# Swapping residues in a minibinder against a Varroa lipid-recognition protein

The target is an MD-2-related lipid-recognition domain-containing protein from Varroa.

Target sequence: MAAITTAQNEVRTTPCANPGKGKLRMLTATPCHSDPCEIKKGGVTTFDFVFVPDMTSTTFRVDAYVSIMGFTIRIPGIEPDLCKAAVRCPINKDEPVIGGFNMSVPKVPIRRTVVEVKITGDHGMMSCFTHSILLA

Starting binder: NSEMKELMRSLFEGALAPEEGMSEEDQIEKVRELSDRVERSFAEMLEEARSEEEREEIERNRAFAADFIARKLEEIRENQ

A model of the two together, with the target as the first chain:
């Protein structure tokens, strides 16, 4: 059978230590042709995800954080409130929704780092996952 | 690259901000803990460097960080 390949846009994820009860189904990045995904420093990469809420929520927020020198830095420029974007809120328990965000990483002399993504609803964090990136 | 230096300054100033009632010894310990973490991060960057150009950039940023930390230690001791 065909060899296992990473979809050109699909990104492997790892749950955080406290992963939340919502379920991440998939994360994709554009442009992305490798695993870990290679991100051009100072450029913009679009991430899209499929998420299954563990409870109905009238709010649907996403925040992303990058690790630089052991510091966790919130990635700026993300509109966290997905209800103001293409997502119809409320989001419903057990019903998949599509979310997304754009990412731009500072020009730092780091070749590899980890991005942590948190999805938050009415009662707090619903999901936390990480994925590695390469910086070019 | 001034972007990295500005980032480091912001991060280090935040991490080393004095807390009310903190002793000189506690402040110095915070600085040393930061220094160890920062040095480990630069060591990792150097292991992954793929050119002399990248290594030189990393070492310039390491020097900036070391200087910032040394000046912070002097500041703490002068204020006591």
């Amino acid at each position: 059978m065909a060899a296992i390949t990473t979809a050109q846009n699909e990104v492997r994820t790892t749950p955080c230590a406290n992963p939340g009860k919502g379920k991440l189904r998939m994360l994709t990045a554009t442009p992305c042709h490798s695993d870990p995904c290679e991100i051009k420093k100072g450029g913009v990469t679009t991430f899209d995800f499929v998420f299954v809420p563990d409870m109905t929520s009238t709010t649907f927020r996403v925040d992303a954080y990058v690790s630089i020198m052991g510091f966790t830095i919130r990635i700026p420029g993300i509109e966290p409130d997905l209800c103001k974007a293409a997502v119809r809120c409320p989001i419903n328990k057990d019903e998949p929704v599509i979310g997304g965000f754009n990412m731009s990483v500072p020009k730092v002399p780091i070749r590899r780092t980890v991005v942590e993504v948190k999805i938050t609803g009415d009662h707090g964090m619903m999901s936390c996952f990480t994925h590695s990136i390469l910086l070019a | 690259n001034s972007e990295m230096k500005e980032l480091m300054r912001s991060l280090f100033e935040g991490a080393l901000a004095p807390e009310e009632g903190m002793s000189e010894e506690d402040q110095i310990e915070k600085v040393r803990e930061l220094s160890d973490r920062v040095e480990r991060s630069f060591a990792e960057m150097l292991e992954e460097a793929r050119s002399e150009e990248e290594r030189e950039e990393i070492e310039r940023n390491r020097a900036f960080a070391a200087d910032f930390i040394a000046r912070k230690l002097e500041e703490i001791r002068e204020n006591q």

All structures and binding effects here are computed, not measured, and may be mistaken.

## Step 1: leucine 11 to tyrosine, glutamate 54 to glutamine, isoleucine 58 to phenylalanine

The binder's Leu11 rests on the target's Phe71 and Ile73, Glu54 forms a salt bridge with target Arg111, and Ile58 meets target Pro109.

These swaps are predicted to be very harmful, and the start remains the working design. No reliable binding arrangement emerges, perhaps because two larger rings crowd the interface while a charge pair disappears.

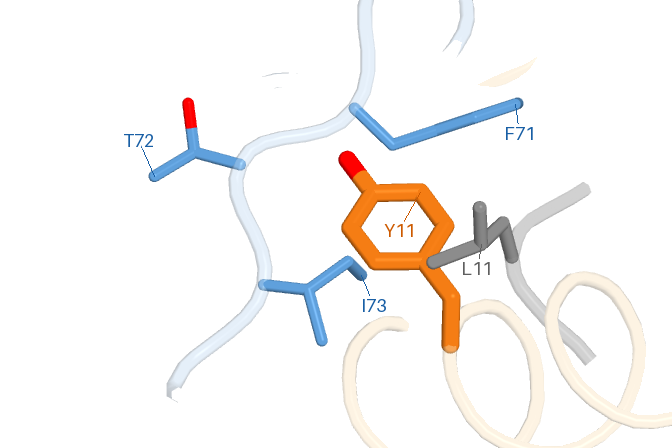
Leucine 11 to tyrosine, with the old side chain gray, the new one orange, and target Phe71, Thr72 and Ile73 blue. Here and below, any dashes link polar atoms that lie close in one sampled model; only those that persist from model to model count as bonds in the text.

## Step 2: phenylalanine 12 to tryptophan, leucine 34 to isoleucine, glutamate 57 to alanine

Binder Phe12 lies against target Met69 and Phe71. Leu34 also meets that Phe71, while Glu57 grazes target Pro109.

The prediction is again very harmful, with the binder's placement uncertain. Reshaping two side chains around target Phe71 may spoil a close fit.

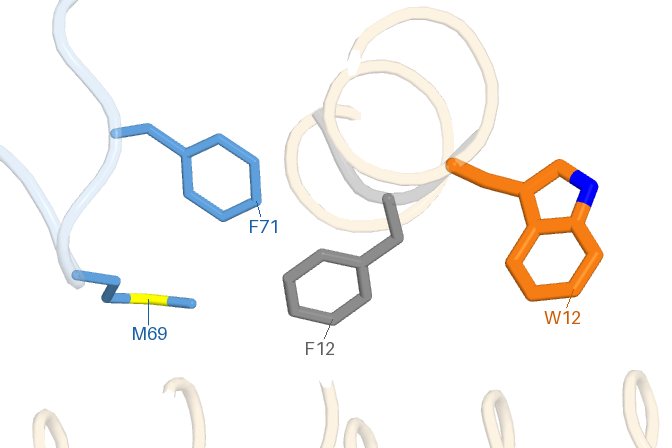
Phenylalanine 12 to tryptophan, overlaid on the earlier complex beside target Met69 and Phe71.

## Step 3: leucine 7 to methionine, methionine 8 to glutamate, phenylalanine 42 to tyrosine

The binder's Leu7 touches target Ile68 and Ile73, and its Met8 and Phe42 both contact target Met69.

This set is predicted to be severely harmful and yields no dependable complex. A charge and a hydroxyl beside the greasy target methionine could be costly to shield from water.

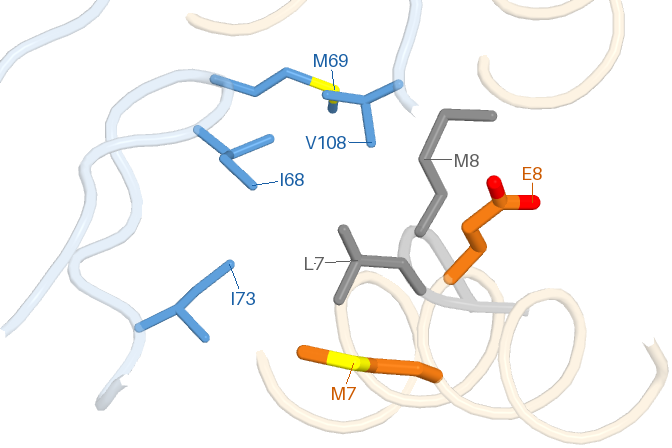
Leucine 7 to methionine and methionine 8 to glutamate, overlaid near target Ile68, Met69 and Ile73.

## Step 4: phenylalanine 12 to alanine, serine 41 to threonine, glutamate 54 to glutamine

Binder Phe12 and Ser41 share target Met69, with Phe12 also reaching target Phe71. Binder Glu54 pairs with target Arg111.

Together the swaps are predicted to be very harmful. The binder finds no convincing position, plausibly because it gives up both a broad nonpolar surface and a salt bridge.

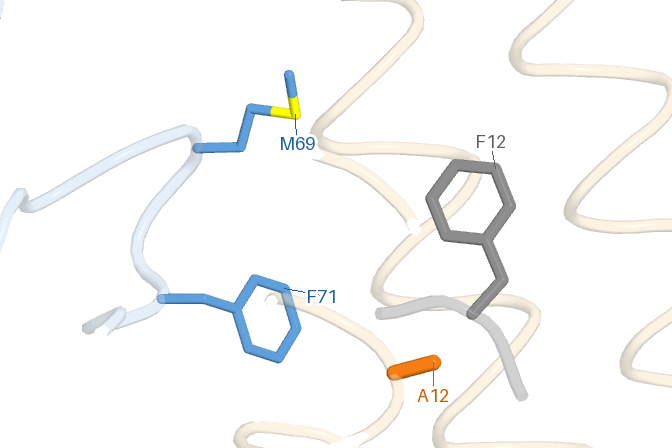
Phenylalanine 12 to alanine beside target Met69 and Phe71.

## Step 5: glutamate 3 to asparagine, leucine 11 to tryptophan, arginine 37 to asparagine

Binder Glu3 lies along target Pro106 and Lys107, hydrogen bonding to the lysine's backbone. Binder Leu11 covers target Phe71 and Ile73, and Arg37 leans on the same phenylalanine.

A strongly harmful effect is predicted, without a trustworthy structure. The asparagines may be too short to keep those contacts, or tryptophan too bulky.

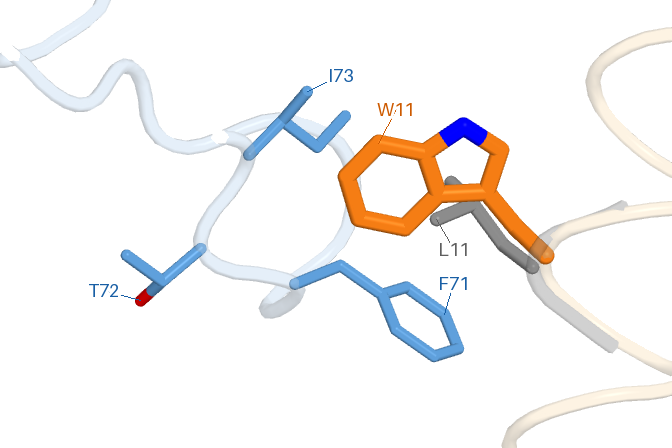
Leucine 11 to tryptophan, overlaid beside target Phe71, Thr72 and Ile73.

## Step 6: methionine 4 to phenylalanine, methionine 45 to tyrosine, glutamate 78 to arginine

Both binder methionines touch target Met69 and Pro109; Met4 also reaches target Val108, and Met45 target Ile110. Binder Glu78 has no lasting target contact.

The combination is predicted to be helpful and becomes the working design. Phe4 keeps all its partners, Tyr45 keeps target Met69 and Ile110, and binder Arg37 gains a hydrogen bond to the Met69 backbone, though some contacts elsewhere lapse. Rigid rings may fill this nonpolar patch better than flexible methionines, but no single swap can take the credit.

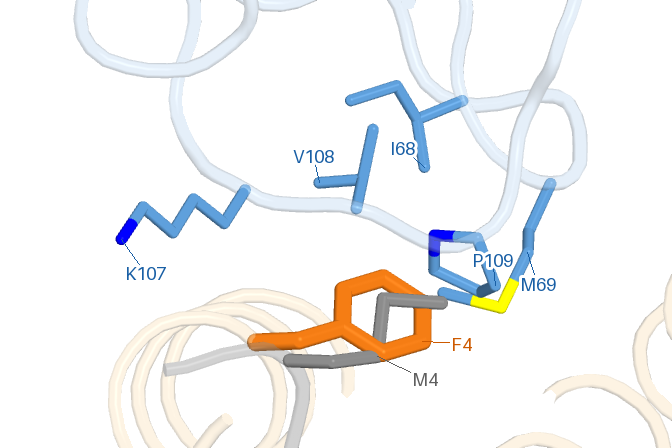
Methionine 4 to phenylalanine among target Met69, Val108 and Pro109.

## Step 7: leucine 11 to isoleucine, serine 41 to leucine, arginine 50 to tryptophan

Binder Leu11 sits on target Phe71 and Ile73, Ser41 on target Met69, and Arg50 against the like-charged target Arg111.

These swaps are predicted to be very harmful, leaving the docking unresolved. Removing a possible repulsion does not save the set; perhaps leucine needs more room than the serine leaves.

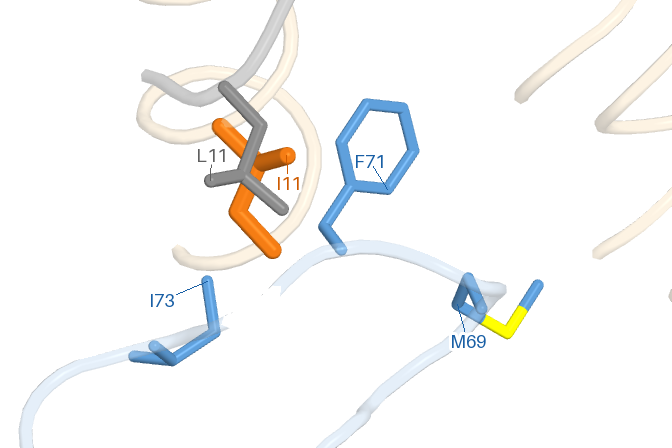
Leucine 11 to isoleucine near target Met69, Phe71 and Ile73.

## Step 8: phenylalanine 4 to lysine, leucine 34 to aspartate, arginine 37 to histidine

The binder's Phe4 nestles among target Met69, Val108 and Pro109. Its Leu34 touches target Phe71, and its Arg37 bonds to the target Met69 backbone.

The predicted effect is severely harmful, and no credible complex forms. Two nonpolar contacts become charged, which probably suits this surface poorly.

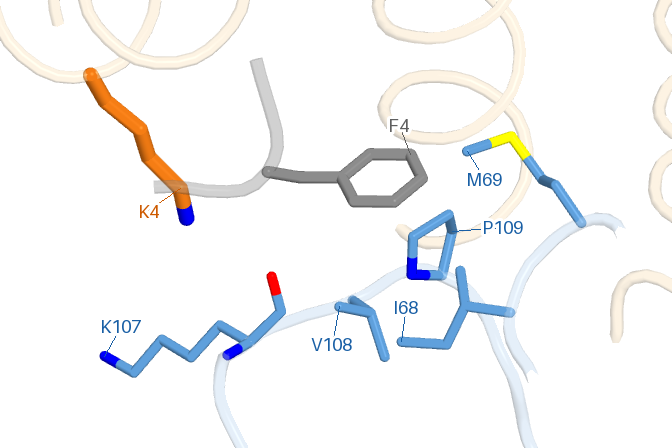
Phenylalanine 4 to lysine, overlaid among target Met69, Val108 and Pro109.

## Step 9: phenylalanine 4 to tyrosine, leucine 11 to alanine, phenylalanine 42 to tryptophan

Binder Phe4 and Phe42 both contact target Met69, while Leu11 spans target Phe71 and Ile73.

The trio is predicted to be very harmful. Trp42 adds target Pro109, but Ala11 loses target Ile73, and binder Tyr4 and Arg37 both leave Met69. That thinner packing may outweigh a new hydrogen bond from binder Tyr45 to the Met69 backbone.

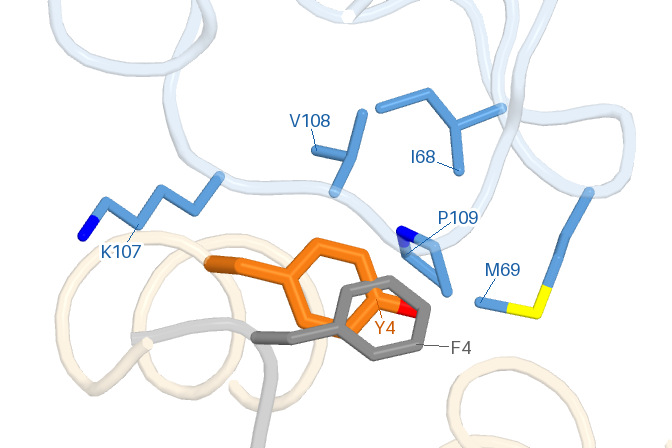
Phenylalanine 4 to tyrosine near target Met69, Val108 and Pro109.

## Step 10: phenylalanine 4 to tyrosine, leucine 7 to phenylalanine, phenylalanine 12 to leucine

Binder Phe4 and Phe12 each touch target Met69, and Leu7 touches target Ile73.

Prediction marks this set as strongly harmful. Tyr4 hydrogen bonds to target Lys41, and Phe7 moves onto target Ile68, Val108 and Pro109. However, binder positions 4, 12 and 37 all lose target Met69, suggesting that the new contacts cannot replace that grip.

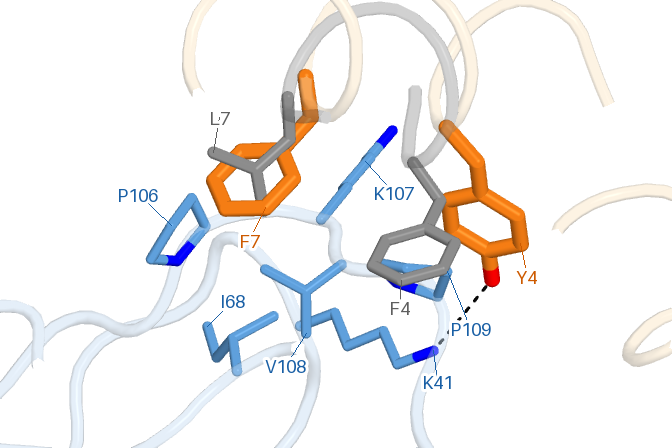
Phenylalanine 4 to tyrosine and leucine 7 to phenylalanine, superimposed near target Lys41, Ile68, Val108 and Pro109.

## Step 11: phenylalanine 4 to tyrosine, methionine 8 to tryptophan, leucine 11 to phenylalanine

Binder Phe4 and Met8 meet target Met69, and Leu11 meets target Phe71 and Ile73.

This change is predicted to be harmful. The binder shifts: Trp8 and Phe11 both reach target Ile68 and Met69, but Tyr4 only skims the target and binder Phe12 loses Met69 and Phe71. The added bulk seems to displace existing contacts.

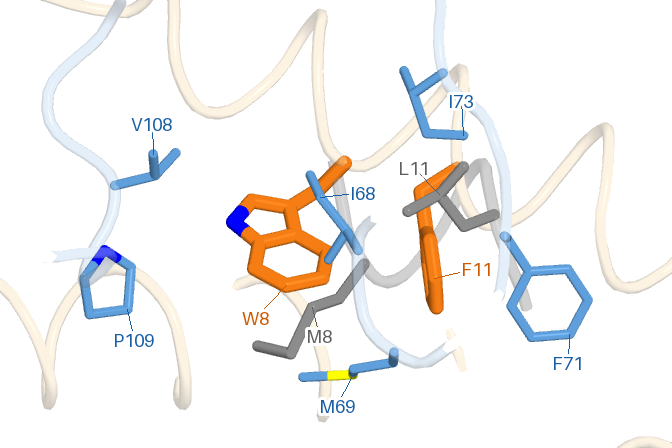
Leucine 11 to phenylalanine and methionine 8 to tryptophan near target Ile68, Met69, Phe71 and Ile73.

## Step 12: glutamate 3 to methionine, alanine 15 to leucine, phenylalanine 42 to tyrosine

Binder Glu3 touches target Pro106, Ala15 target Phe71, and Phe42 target Met69.

The swaps are predicted to be very harmful, with no well-defined complex. Leucine may overfill the alanine's space, and Tyr42 recurs from step 3, though neither is tested alone.

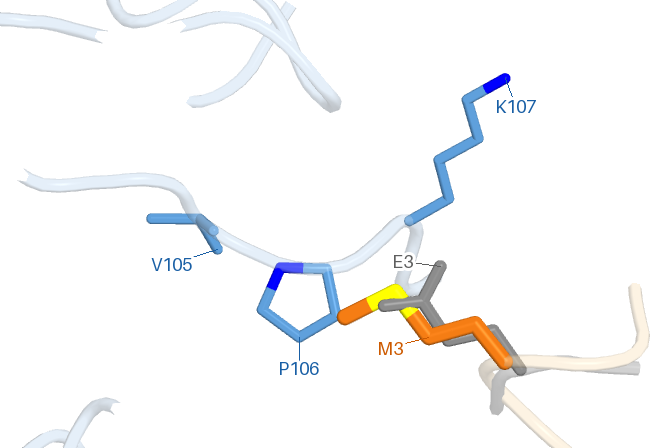
Glutamate 3 to methionine, overlaid beside target Val105, Pro106 and Lys107.

## Step 13: leucine 11 to proline, asparagine 61 to aspartate, glutamine 80 to asparagine

Binder Leu11 contacts target Phe71 and Ile73, whereas Asn61 and Gln80 make no persistent target contact.

This set is predicted to be helpful and becomes the working design. Pro11 keeps both partners, Asp61 touches target Pro109, and binder Glu3 regains its bond to the target Lys107 backbone. Proline usually disturbs helices, but here its compact ring may let the first helix settle differently. The other swaps could also contribute.

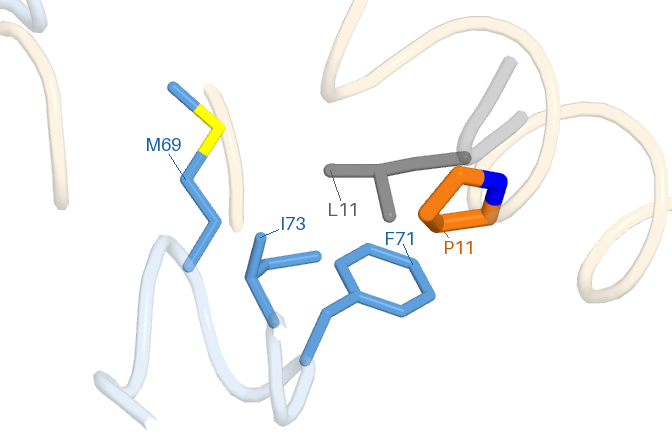
Leucine 11 to proline near target Met69, Phe71 and Ile73.

## Step 14: leucine 7 to isoleucine, valine 31 to alanine, arginine 50 to glutamine

Binder Leu7 now touches target Ile73, Pro76 and Pro106. Binder Val31 has no regular target partner, and Arg50 lies against target Arg111.

The swaps are predicted to be harmless but bring no gain, so the working design stays. Ile7 keeps only Pro106, while Gln50 still touches Arg111. Lost packing and relieved repulsion may cancel.

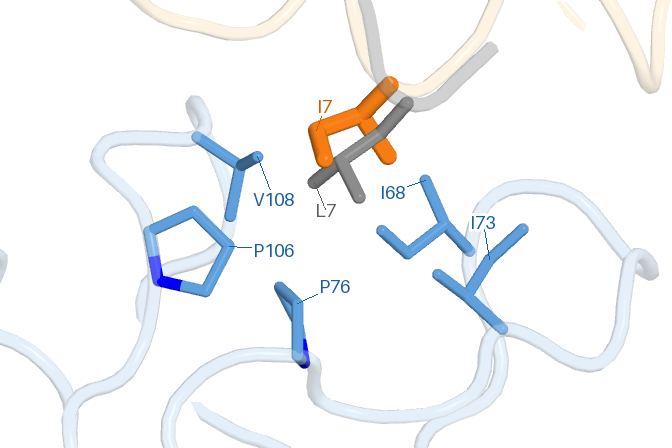
Leucine 7 to isoleucine near target Ile73, Pro76 and Pro106.

## Step 15: phenylalanine 4 to leucine, tyrosine 45 to isoleucine, glutamate 48 to methionine

Binder Phe4 and Tyr45 both rest on target Met69 and Pro109, and Glu48 forms a salt bridge with target Arg112.

A very harmful result is predicted. The binder docks differently, with Leu4 off the target and Ile45 and Met48 near target Pro76 and Pro106. The two rings and the salt bridge probably helped fix the previous orientation.

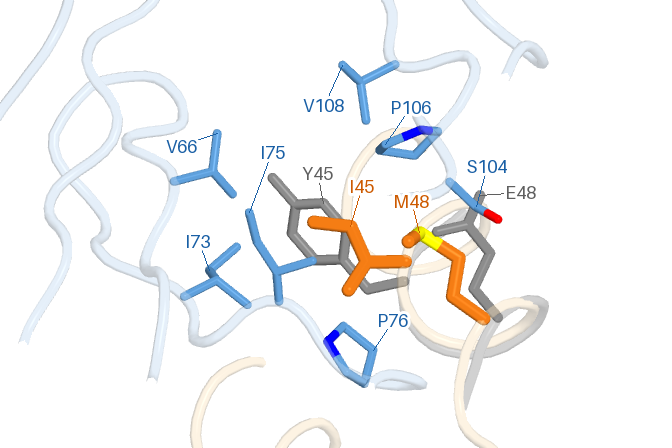
Tyrosine 45 to isoleucine and glutamate 48 to methionine, superimposed near target Ile73, Pro76 and Pro106.

## Step 16: lysine 5 to methionine, valine 31 to alanine, serine 35 to alanine

None of these binder residues consistently touches the target.

The set is predicted to be helpful and becomes the working design. The new residues also stay clear of the target; binder Phe4 regains target Val108, while Arg37 stops packing against target Met69. Contacts do not explain the gain, although alanines may steady the second helix.

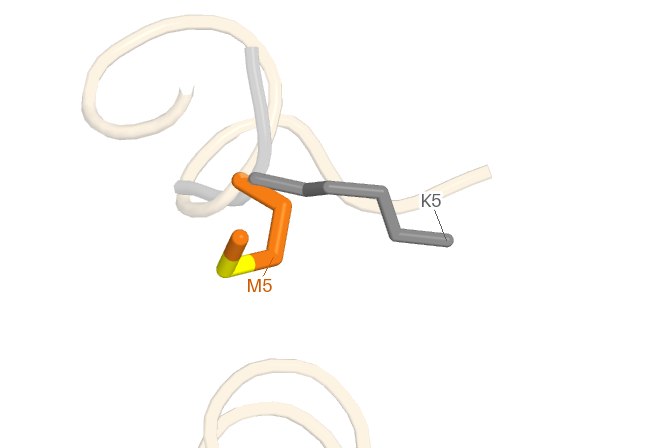
Lysine 5 to methionine, with no target residue close enough to draw.

## Step 17: glutamate 3 to aspartate, leucine 34 to alanine, tyrosine 45 to tryptophan

Binder Glu3 bonds to the target Lys107 backbone, Leu34 touches target Phe71, and Tyr45 covers target Met69, Pro109 and Ile110.

These swaps are predicted to be strongly harmful. Asp3 keeps the bond and Trp45 adds target Ile68, but Ala34 hardly reaches Phe71, and binder Phe42 loses Met69 and Pro109. The larger ring may displace its neighbor just as packing on Phe71 thins.

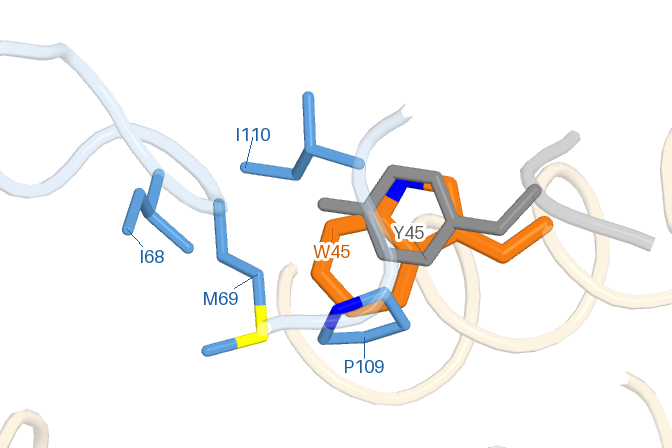
Tyrosine 45 to tryptophan among target Ile68, Met69, Pro109 and Ile110.

## The final design and what this target wants

The best design carries the swaps from steps 6, 13 and 16, and is predicted to bind far better than the start.

Final binder: NSEFMELMRSPFEGALAPEEGMSEEDQIEKARELADRVERSFAEYLEEARSEEEREEIERDRAFAADFIARKLEEIRRNN

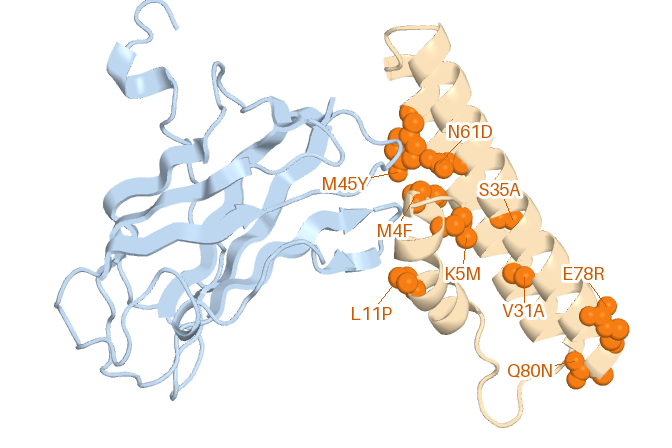
The final complex, with the target pale blue, the binder pale orange and changed side chains as orange spheres.

The predictions favor close nonpolar packing around target Met69, Phe71 and Pro109. Binder Phe4, Phe12, Phe42 and Tyr45 supply rings around Met69, with Val38 and the small Ser41 alongside. Target Phe71 and Ile73 are covered by nonpolar residues of modest size: binder Leu7, Met8, Pro11, Ala15 and Leu34.

At the edges, the modelled interface uses long polar side chains. Binder Glu3 and Arg37 bond to the target backbone at Lys107 and Met69, while Glu48 pairs with target Arg112 and the replaceable Arg50 with target Glu38.

Since swaps always come in groups, single-position lessons remain tentative. The predictions disfavor charges at binder positions 4, 8 and 34, tyrosine at 4 or 42, large rings at 11, and replacing Phe12. They favor preserving the fit around target Met69 and Phe71 over adding bulk for extra contacts.